Nanobody variants against an EAL domain protein from Pluralibacter

The site on this EAL domain-containing protein from Pluralibacter poses a problem of mixed chemistry. Its helices carry nonpolar side chains among glutamines and charged residues, and the neighbouring loops offer carboxylates and backbone polar groups. A binder has to cover the greasy parts without leaving the polar ones buried and unpaired. All the structures and changes in binding described here come from computation, not measurement.

The target sequence is: MQTDNCPETASQETLSPPEEVRVTGFRLELIHFLRRPLHGVREVLSEVSAGVAAEDFFRDLSEESKKQLFCQQMASVLPLSGRYTLNLSVSMLADAAFVEQILAQKLGRKIIIEIQDPGSLLRLNSVEQQTIFTAVKRLSAGEYQVWLDDLYPEHLYAWSRSGLIFDAVKIDCHLFRQFSQSAAVFARLVRRYRDAGKMVVVEGVESSEDYIICLRSAADALQGYFFRQEWRRLSLH

The starting nanobody is: QLQLVESGGGLVQAGGSMRLSCAASRNIAKFVMGWHRQAPGKQRELVAKILVFLAKYADSVKGRFTISRDNTKNTVYLQMNSLKVEDTAVYYCAARPLLRSPTYWGQGTQVTVSS

Computed backbone of the complex, before any changes:
Amino acid sequence: MQTDNCPETASQETLSPPEEVRVTGFRLELIHFLRRPLHGVREVLSEVSAGVAAEDFFRDLSEESKKQLFCQQMASVLPLSGRYTLNLSVSMLADAAFVEQILAQKLGRKIIIEIQDPGSLLRLNSVEQQTIFTAVKRLSAGEYQVWLDDLYPEHLYAWSRSGLIFDAVKIDCHLFRQFSQSAAVFARLVRRYRDAGKMVVVEGVESSEDYIICLRSAADALQGYFFRQEWRRLSLH
Amino acid sequence: QLQLVESGGGLVQAGGSMRLSCAASRNIAKFVMGWHRQAPGKQRELVAKILVFLAKYADSVKGRFTISRDNTKNTVYLQMNSLKVEDTAVYYCAARPLLRSPTYWGQGTQVTVSS
């Protein structure tokens, strides 16, 4: 309930067989750049069957199913023009073999990696965290952009220890709603996030008022229901 | 339309190796590519499939067979090692698009493993 206009990422480890059956297609959400007319960048989001609680379904996906879904998304957008962000969990980054397989595809000009759950880093010990940072550095060296999704202020320090400046960081819709009560407060949040990423992307933009608040900040790009006429959908079934 | 042509089959002694190839008439990057086989008097069964780089195998061939693909050549391979007489079958290349569409099949190539 907290926000119906902001997709929650979900990963659920439970069930065979029908993770593929419950995913009915992909929604390609426009990422709208404010000051540069960069075109054709969209985030790939999975859609599920009617009656399935999406947050619970994605939360409970097994690691195998998460990797399969990632590859399904990749394959679906390869024939399309434009550039696409695909979501990758911290646990998938921890699998060095999987990261090497992504690198072997040499698709950095087409595919951008979004780390969907940066808060999960905080539950890892320092050695495990270093494994994650190494994976991100490997992806960057392979010419993949790496973005941090769902980044909250309490995550900033942990990720700063990597020494990485990410290609983008995203302010999710809950954080946008919380901080946009004042344009000045929101602008300060955006500037703080700029220290972690070359670009700041704001999610949950629904109205002209939201757009104006973002335009008056240092935000680089926007995403949300305001841009729904630019969304595309791919059906798997 | 998508056309699939298998090659590389033939006669091989048990314990030997063989590589099958499947050439596609157009780009296969968005397809789940696979190999199926049909032995005399039996149902066609999945041997291996690959989505981008994720491969899955029938239990009977795990550790002995490897599926791979080269999207620049529109070709899928099945490397078969430690072959057994029970691997004798007609092997078929298959392509299934992720978007709703029928599976495309090749004409098949015979693999015969002699003892």

Numbering runs sequentially along each chain and follows no antibody scheme. At the start, the binder's CDR2 residues L51, V52, F53 and L54 lie against the target helices around C71, while CDR3 reaches target A75 and H237. This sequence is the initial lead.

The first design makes two CDR3 substitutions, P97->E and L99->G. P97 has no steady partner, and L99 only grazes target S235 and L236. Given this pair, the variant is expected to bind better than the start, and it becomes the current lead. E97 also lacks a steady partner, G99 brushes target L236 and H237, and binder V32 now rests on target L15. The loop may settle more comfortably without a rigid proline and a little-used leucine, but the two effects cannot be separated.

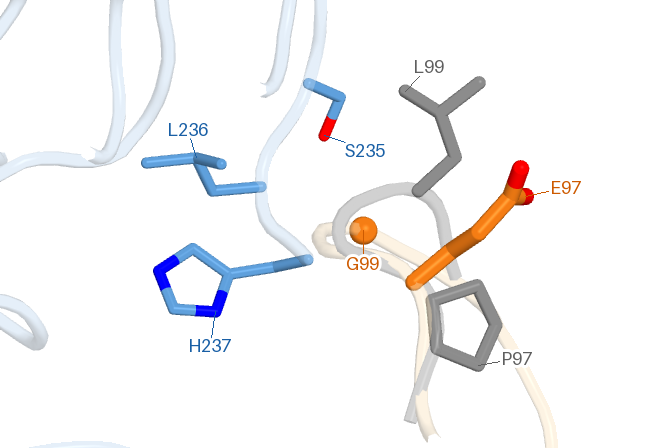
P97->E and L99->G near target S235, L236 and H237, with the old binder overlaid on the new pose, old side chains gray, new ones orange and target residues blue. Dashes in these pictures mark polar contacts in a single prediction; the description keeps to bonds found in a majority of the models.

The next design carries L51->Y and A55->P in CDR2. L51 sits against target C71 and Q72, while A55 makes no lasting contact. The prediction flags a large loss of affinity, and the lead is unchanged. The variant has no reliable bound pose to inspect. Tyrosine may be too bulky here, or proline may distort the backbone beside the contacting residues.

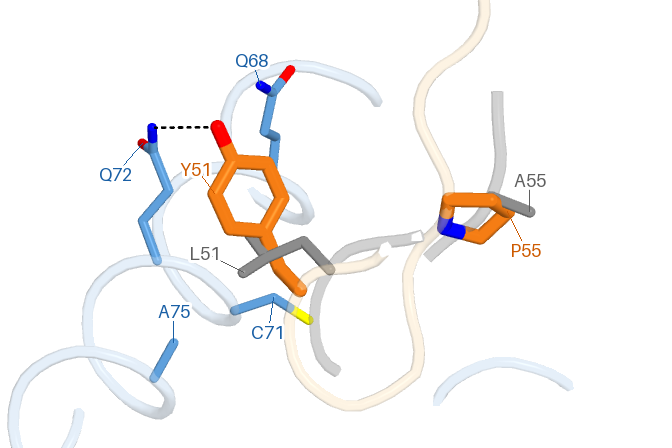
L51->Y and A55->P with target Q68, C71, Q72 and A75.

In CDR1, A29->V replaces an alanine that just reaches target L78. With this substitution, the binder is predicted to grip the target better, so V29 is carried forward. Valine packs against both L78 and P79 of the target. Its two extra methyl groups probably close a small gap against these nonpolar side chains, and since nothing else is changed, the credit belongs to this position.

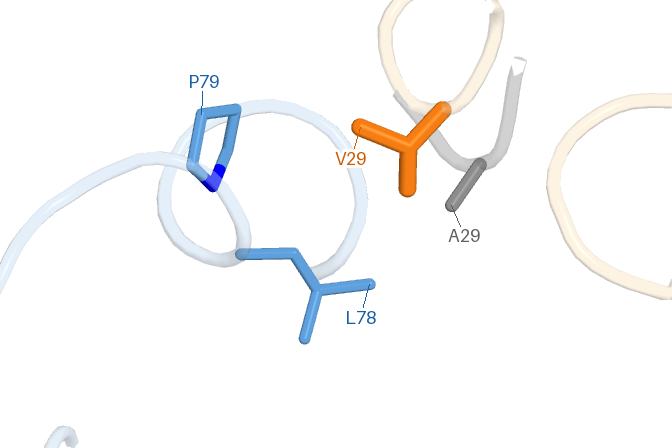
A29->V beside target L78 and P79.

Another design enlarges two valines, with V29->L and V52->Y. In the current lead, V29 lies on target L78 and P79, and V52 on target A75. It seems from the modelling that this variant binds far less strongly, and both valines stay. It cannot be placed on the target with confidence. A tyrosine might not fit where valine meets the helix at a small alanine, though the longer leucine could also contribute.

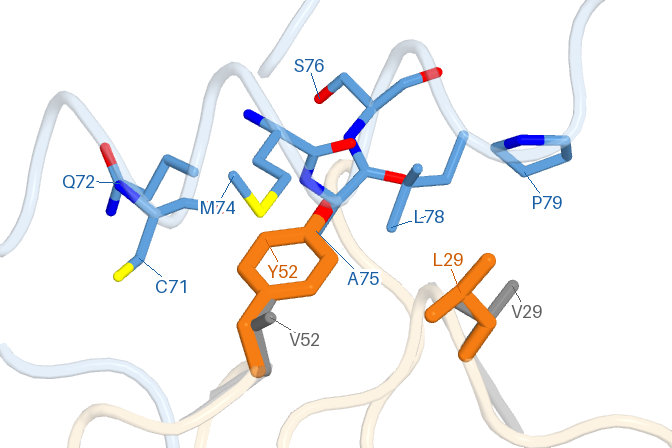
V29->L and V52->Y overlaid on the earlier pose, with target C71, M74, A75, L78 and P79.

Back in CDR3, R100->S comes with T103->V. Both old residues are peripheral, R100 skimming target L236 and H237, and T103 target E13. After these substitutions the computed affinity is higher, and this design takes the lead. S100 keeps the same light contacts, and V103 grazes target L15. Elsewhere, binder V52 gains packing against target M74, and binder R96 forms a hydrogen bond to the backbone of target L15. The benefit may therefore be indirect, through better seating of the loops, and neither substitution can claim it alone.

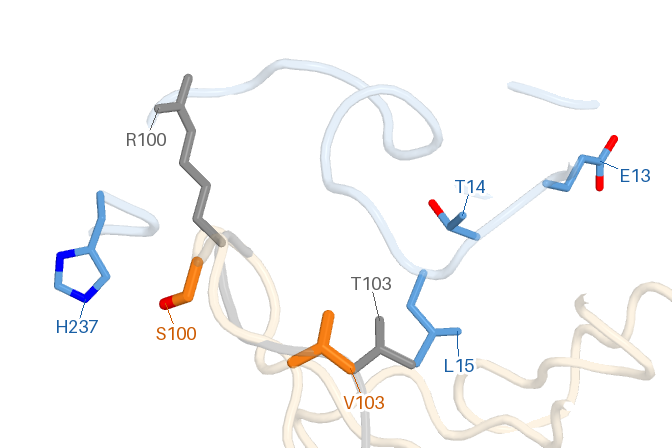
R100->S and T103->V with target E13, T14, L15 and H237.

The following design introduces two aromatics, L54->Y and V103->F. L54 lies along target K67, Q68 and C71, and V103 lightly touches target L15. Given these changes, the variant is expected to fall short of the current lead, and it is set aside. Y54 keeps the leucine's partners and adds a hydrogen bond to target E64, while F103 finds no steady contact. The pose shifts: binder L51 gains target A75, but binder L46 loses target E13 and binder V52 loses target M74. The new hydrogen bond apparently does not pay for the rearrangement, whichever ring causes it.

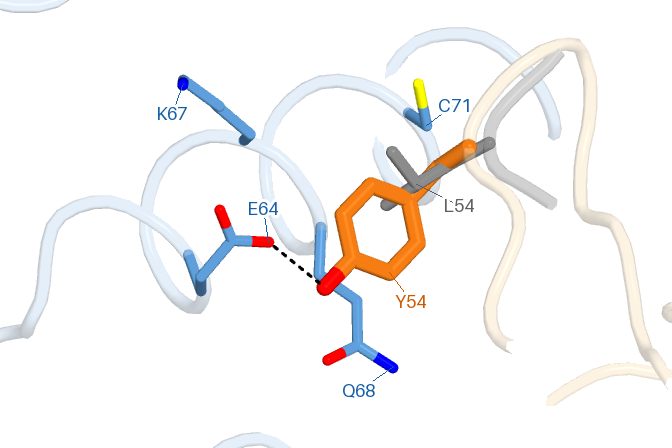
L54->Y with target E64, K67, Q68 and C71.

L51->F is then paired with R96->Y. L51 contacts target C71 and Q72. R96 packs against target L15 and S16, hydrogen-bonds to the L15 backbone and forms a salt bridge with target E20. The flag here is for a large predicted drop in affinity, so neither is kept. No dependable pose emerges. Tyrosine cannot replace arginine's charge, which is a plausible cost, but the ring at 51 could be just as responsible.

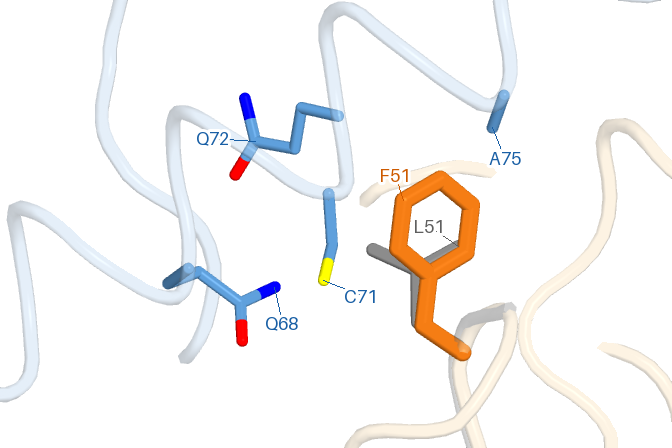
L51->F overlaid on the earlier pose, with target Q68, C71, Q72 and A75.

Two small hydroxyl side chains enter with K30->T and L54->S. K30 rests on target P79, and L54 spans target K67, Q68 and C71. With this pair, the modelled grip is far worse, and the current lead stands. T30 still meets P79, whereas S54 keeps Q68 and C71 but no longer reaches K67. Binder V52 picks up target Q105, yet both it and binder F53 lose target M74, and binder V29 loses target P79. Removing leucine's nonpolar bulk may loosen CDR2, although the CDR1 change may share the blame.

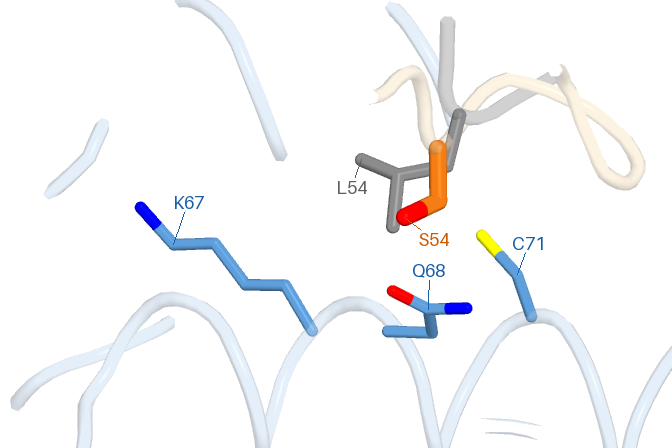
L54->S beside target K67, Q68 and C71.

V29->Y, on its own, replaces the valine that covers target L78 and P79. This variant seems, by prediction, to bind less strongly than the current lead, so valine is retained. Tyrosine touches the same two residues, but the hydrogen bond from binder R96 to the target L15 backbone disappears. The larger side chain gains no new partner and perhaps nudges the binder enough to disturb CDR3.

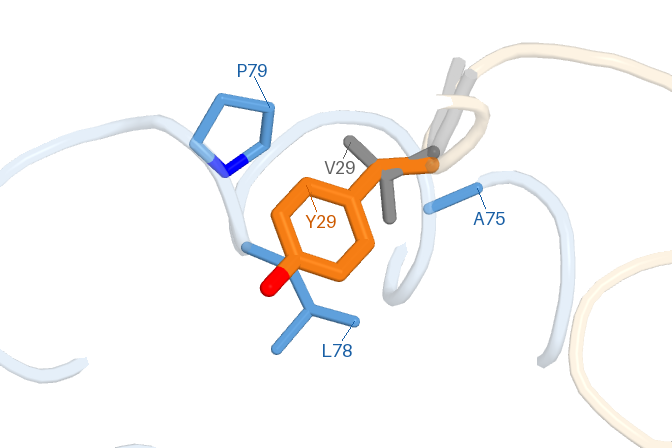
V29->Y with target A75, L78 and P79.

The next combination is L51->F with L98->G. Both binder leucines touch target Q72, and L51 also touches target C71. After the substitutions, predicted affinity is much lower, and both leucines stay. F51 adds target Q68 to the old partners, while G98 makes no steady contact. Binder V52 comes away from target M74 and A75, and binder F53 from M74. The ring may prop its neighbours off the helix, with the missing CDR3 side chain a possible further cost.

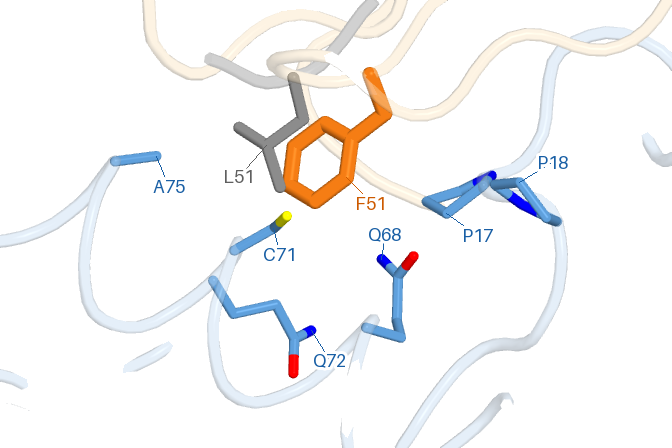
L51->F among target P17, P18, Q68, C71, Q72 and A75.

L51->F also appears alone, changing only the leucine that sits on target C71 and Q72. Given just this substitution, binding is expected to fall far short of the current lead, which remains in place. F51 touches target Q68, C71 and Q72, and binder L54 gains target F98. However, binder V29, L46 and V52 lose target P79, E13 and M74, respectively. Losses so widely spread suggest that the ring alters how the whole nanobody sits. Phenylalanine at 51 could thus account for much of the loss in both earlier pairs containing it, leaving the separate costs of R96->Y and L98->G unknown.

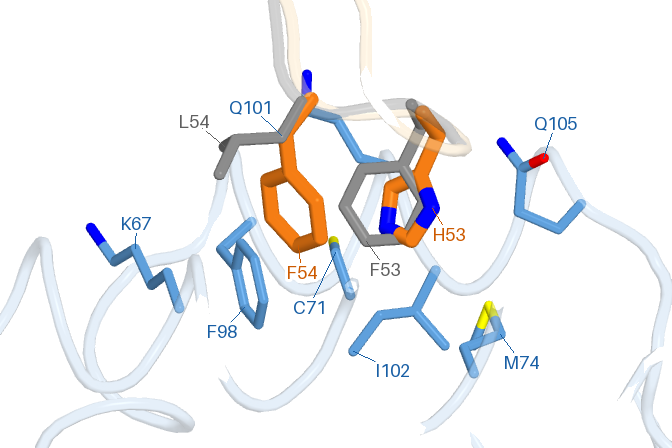
F53->H and L54->F overlaid on the earlier pose, with target K67, C71, M74, F98, Q101, I102 and Q105.



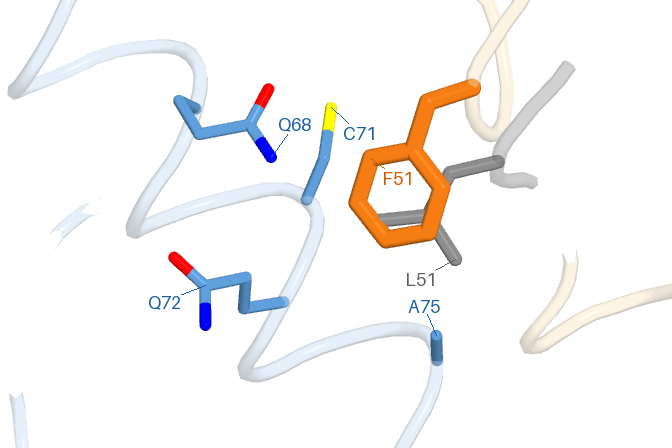
L51->F with target Q68, C71, Q72 and A75.

In the order of the run, that single substitution is directly preceded by a design with F53->H and L54->F, made from the same lead. F53 nestles among target F70, C71, M74, F98, Q101, I102 and Q105, with a backbone hydrogen bond to Q101, and L54 covers target K67, Q68 and C71. The prediction flags a large loss of affinity, and neither change is kept. There is no trustworthy pose. The smaller, more polar histidine probably suits this largely hydrophobic pocket poorly, though added bulk at 54 may matter too.

L54->G and S100->G then remove two side chains entirely. L54 lies on target K67, Q68 and C71, whereas S100 only brushes target L236 and H237. With both glycines, the binder is predicted to hold the target far more weakly, and the lead is unchanged. The modelling settles on no clear pose. Lost leucine packing is the likelier cause, but extra flexibility in either loop could contribute.

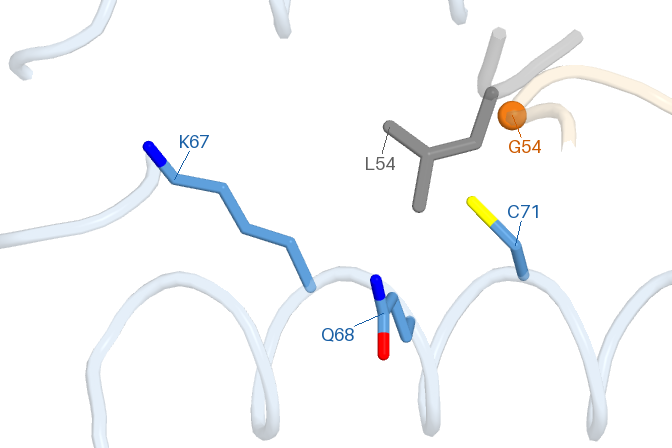
L54->G beside target K67, Q68 and C71.

F53->Y is combined with G99->F. F53 occupies the pocket lined by target F70, M74, F98 and I102, and G99 makes a backbone hydrogen bond to target E20. It seems from the calculation that this variant binds far less strongly, and it is not carried forward. Its placement is too uncertain to read contacts from. The tyrosine hydroxyl may be buried without a partner, or a large side chain at 99 may prevent the backbone from approaching E20.

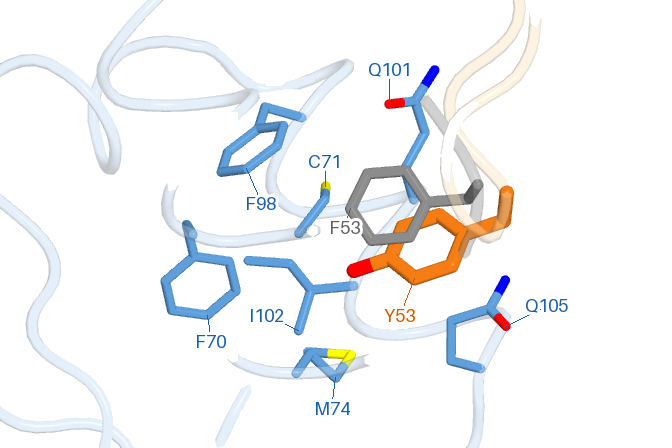
F53->Y with target F70, C71, M74, F98, Q101, I102 and Q105.

The best design overall is the fifth, which carries A29->V, P97->E, L99->G, R100->S and T103->V. Its predicted binding is far better than that of the start, and its interface is modelled with moderate confidence.

Its sequence is: QLQLVESGGGLVQAGGSMRLSCAASRNIVKFVMGWHRQAPGKQRELVAKILVFLAKYADSVKGRFTISRDNTKNTVYLQMNSLKVEDTAVYYCAARELGSSPVYWGQGTQVTVSS

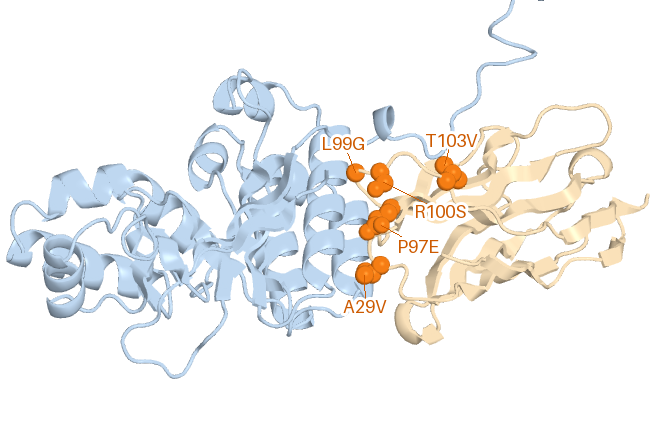
The whole final complex, with the target pale blue, the binder pale orange and the side chains that differ from the start as orange spheres.

For this target, the predictions favor a closely fitted hydrophobic CDR2 around target C71. That means leucine at binder position 51, valine at 52 against target M74 and A75, phenylalanine at 53 in the pocket between the helices, and leucine at 54 along target K67 and Q68. In CDR1, they prefer valine at 29 to either alanine or tyrosine for covering target L78 and P79. The evidence is cleanest at 29 and 51, since the other positions change only in pairs.

On the polar side, the favored design pairs binder K49 and R96 with target E19 and E20 and with the nearby target backbone, although neither residue is tested alone. It also has small residues at 99 and 100, with the G99 backbone bonding to target E20. The changes to avoid, by these predictions, are aromatic rings in place of the aliphatic residues at 29, 51, 52 and 54, a more polar ring at 53, and a very small side chain at 54.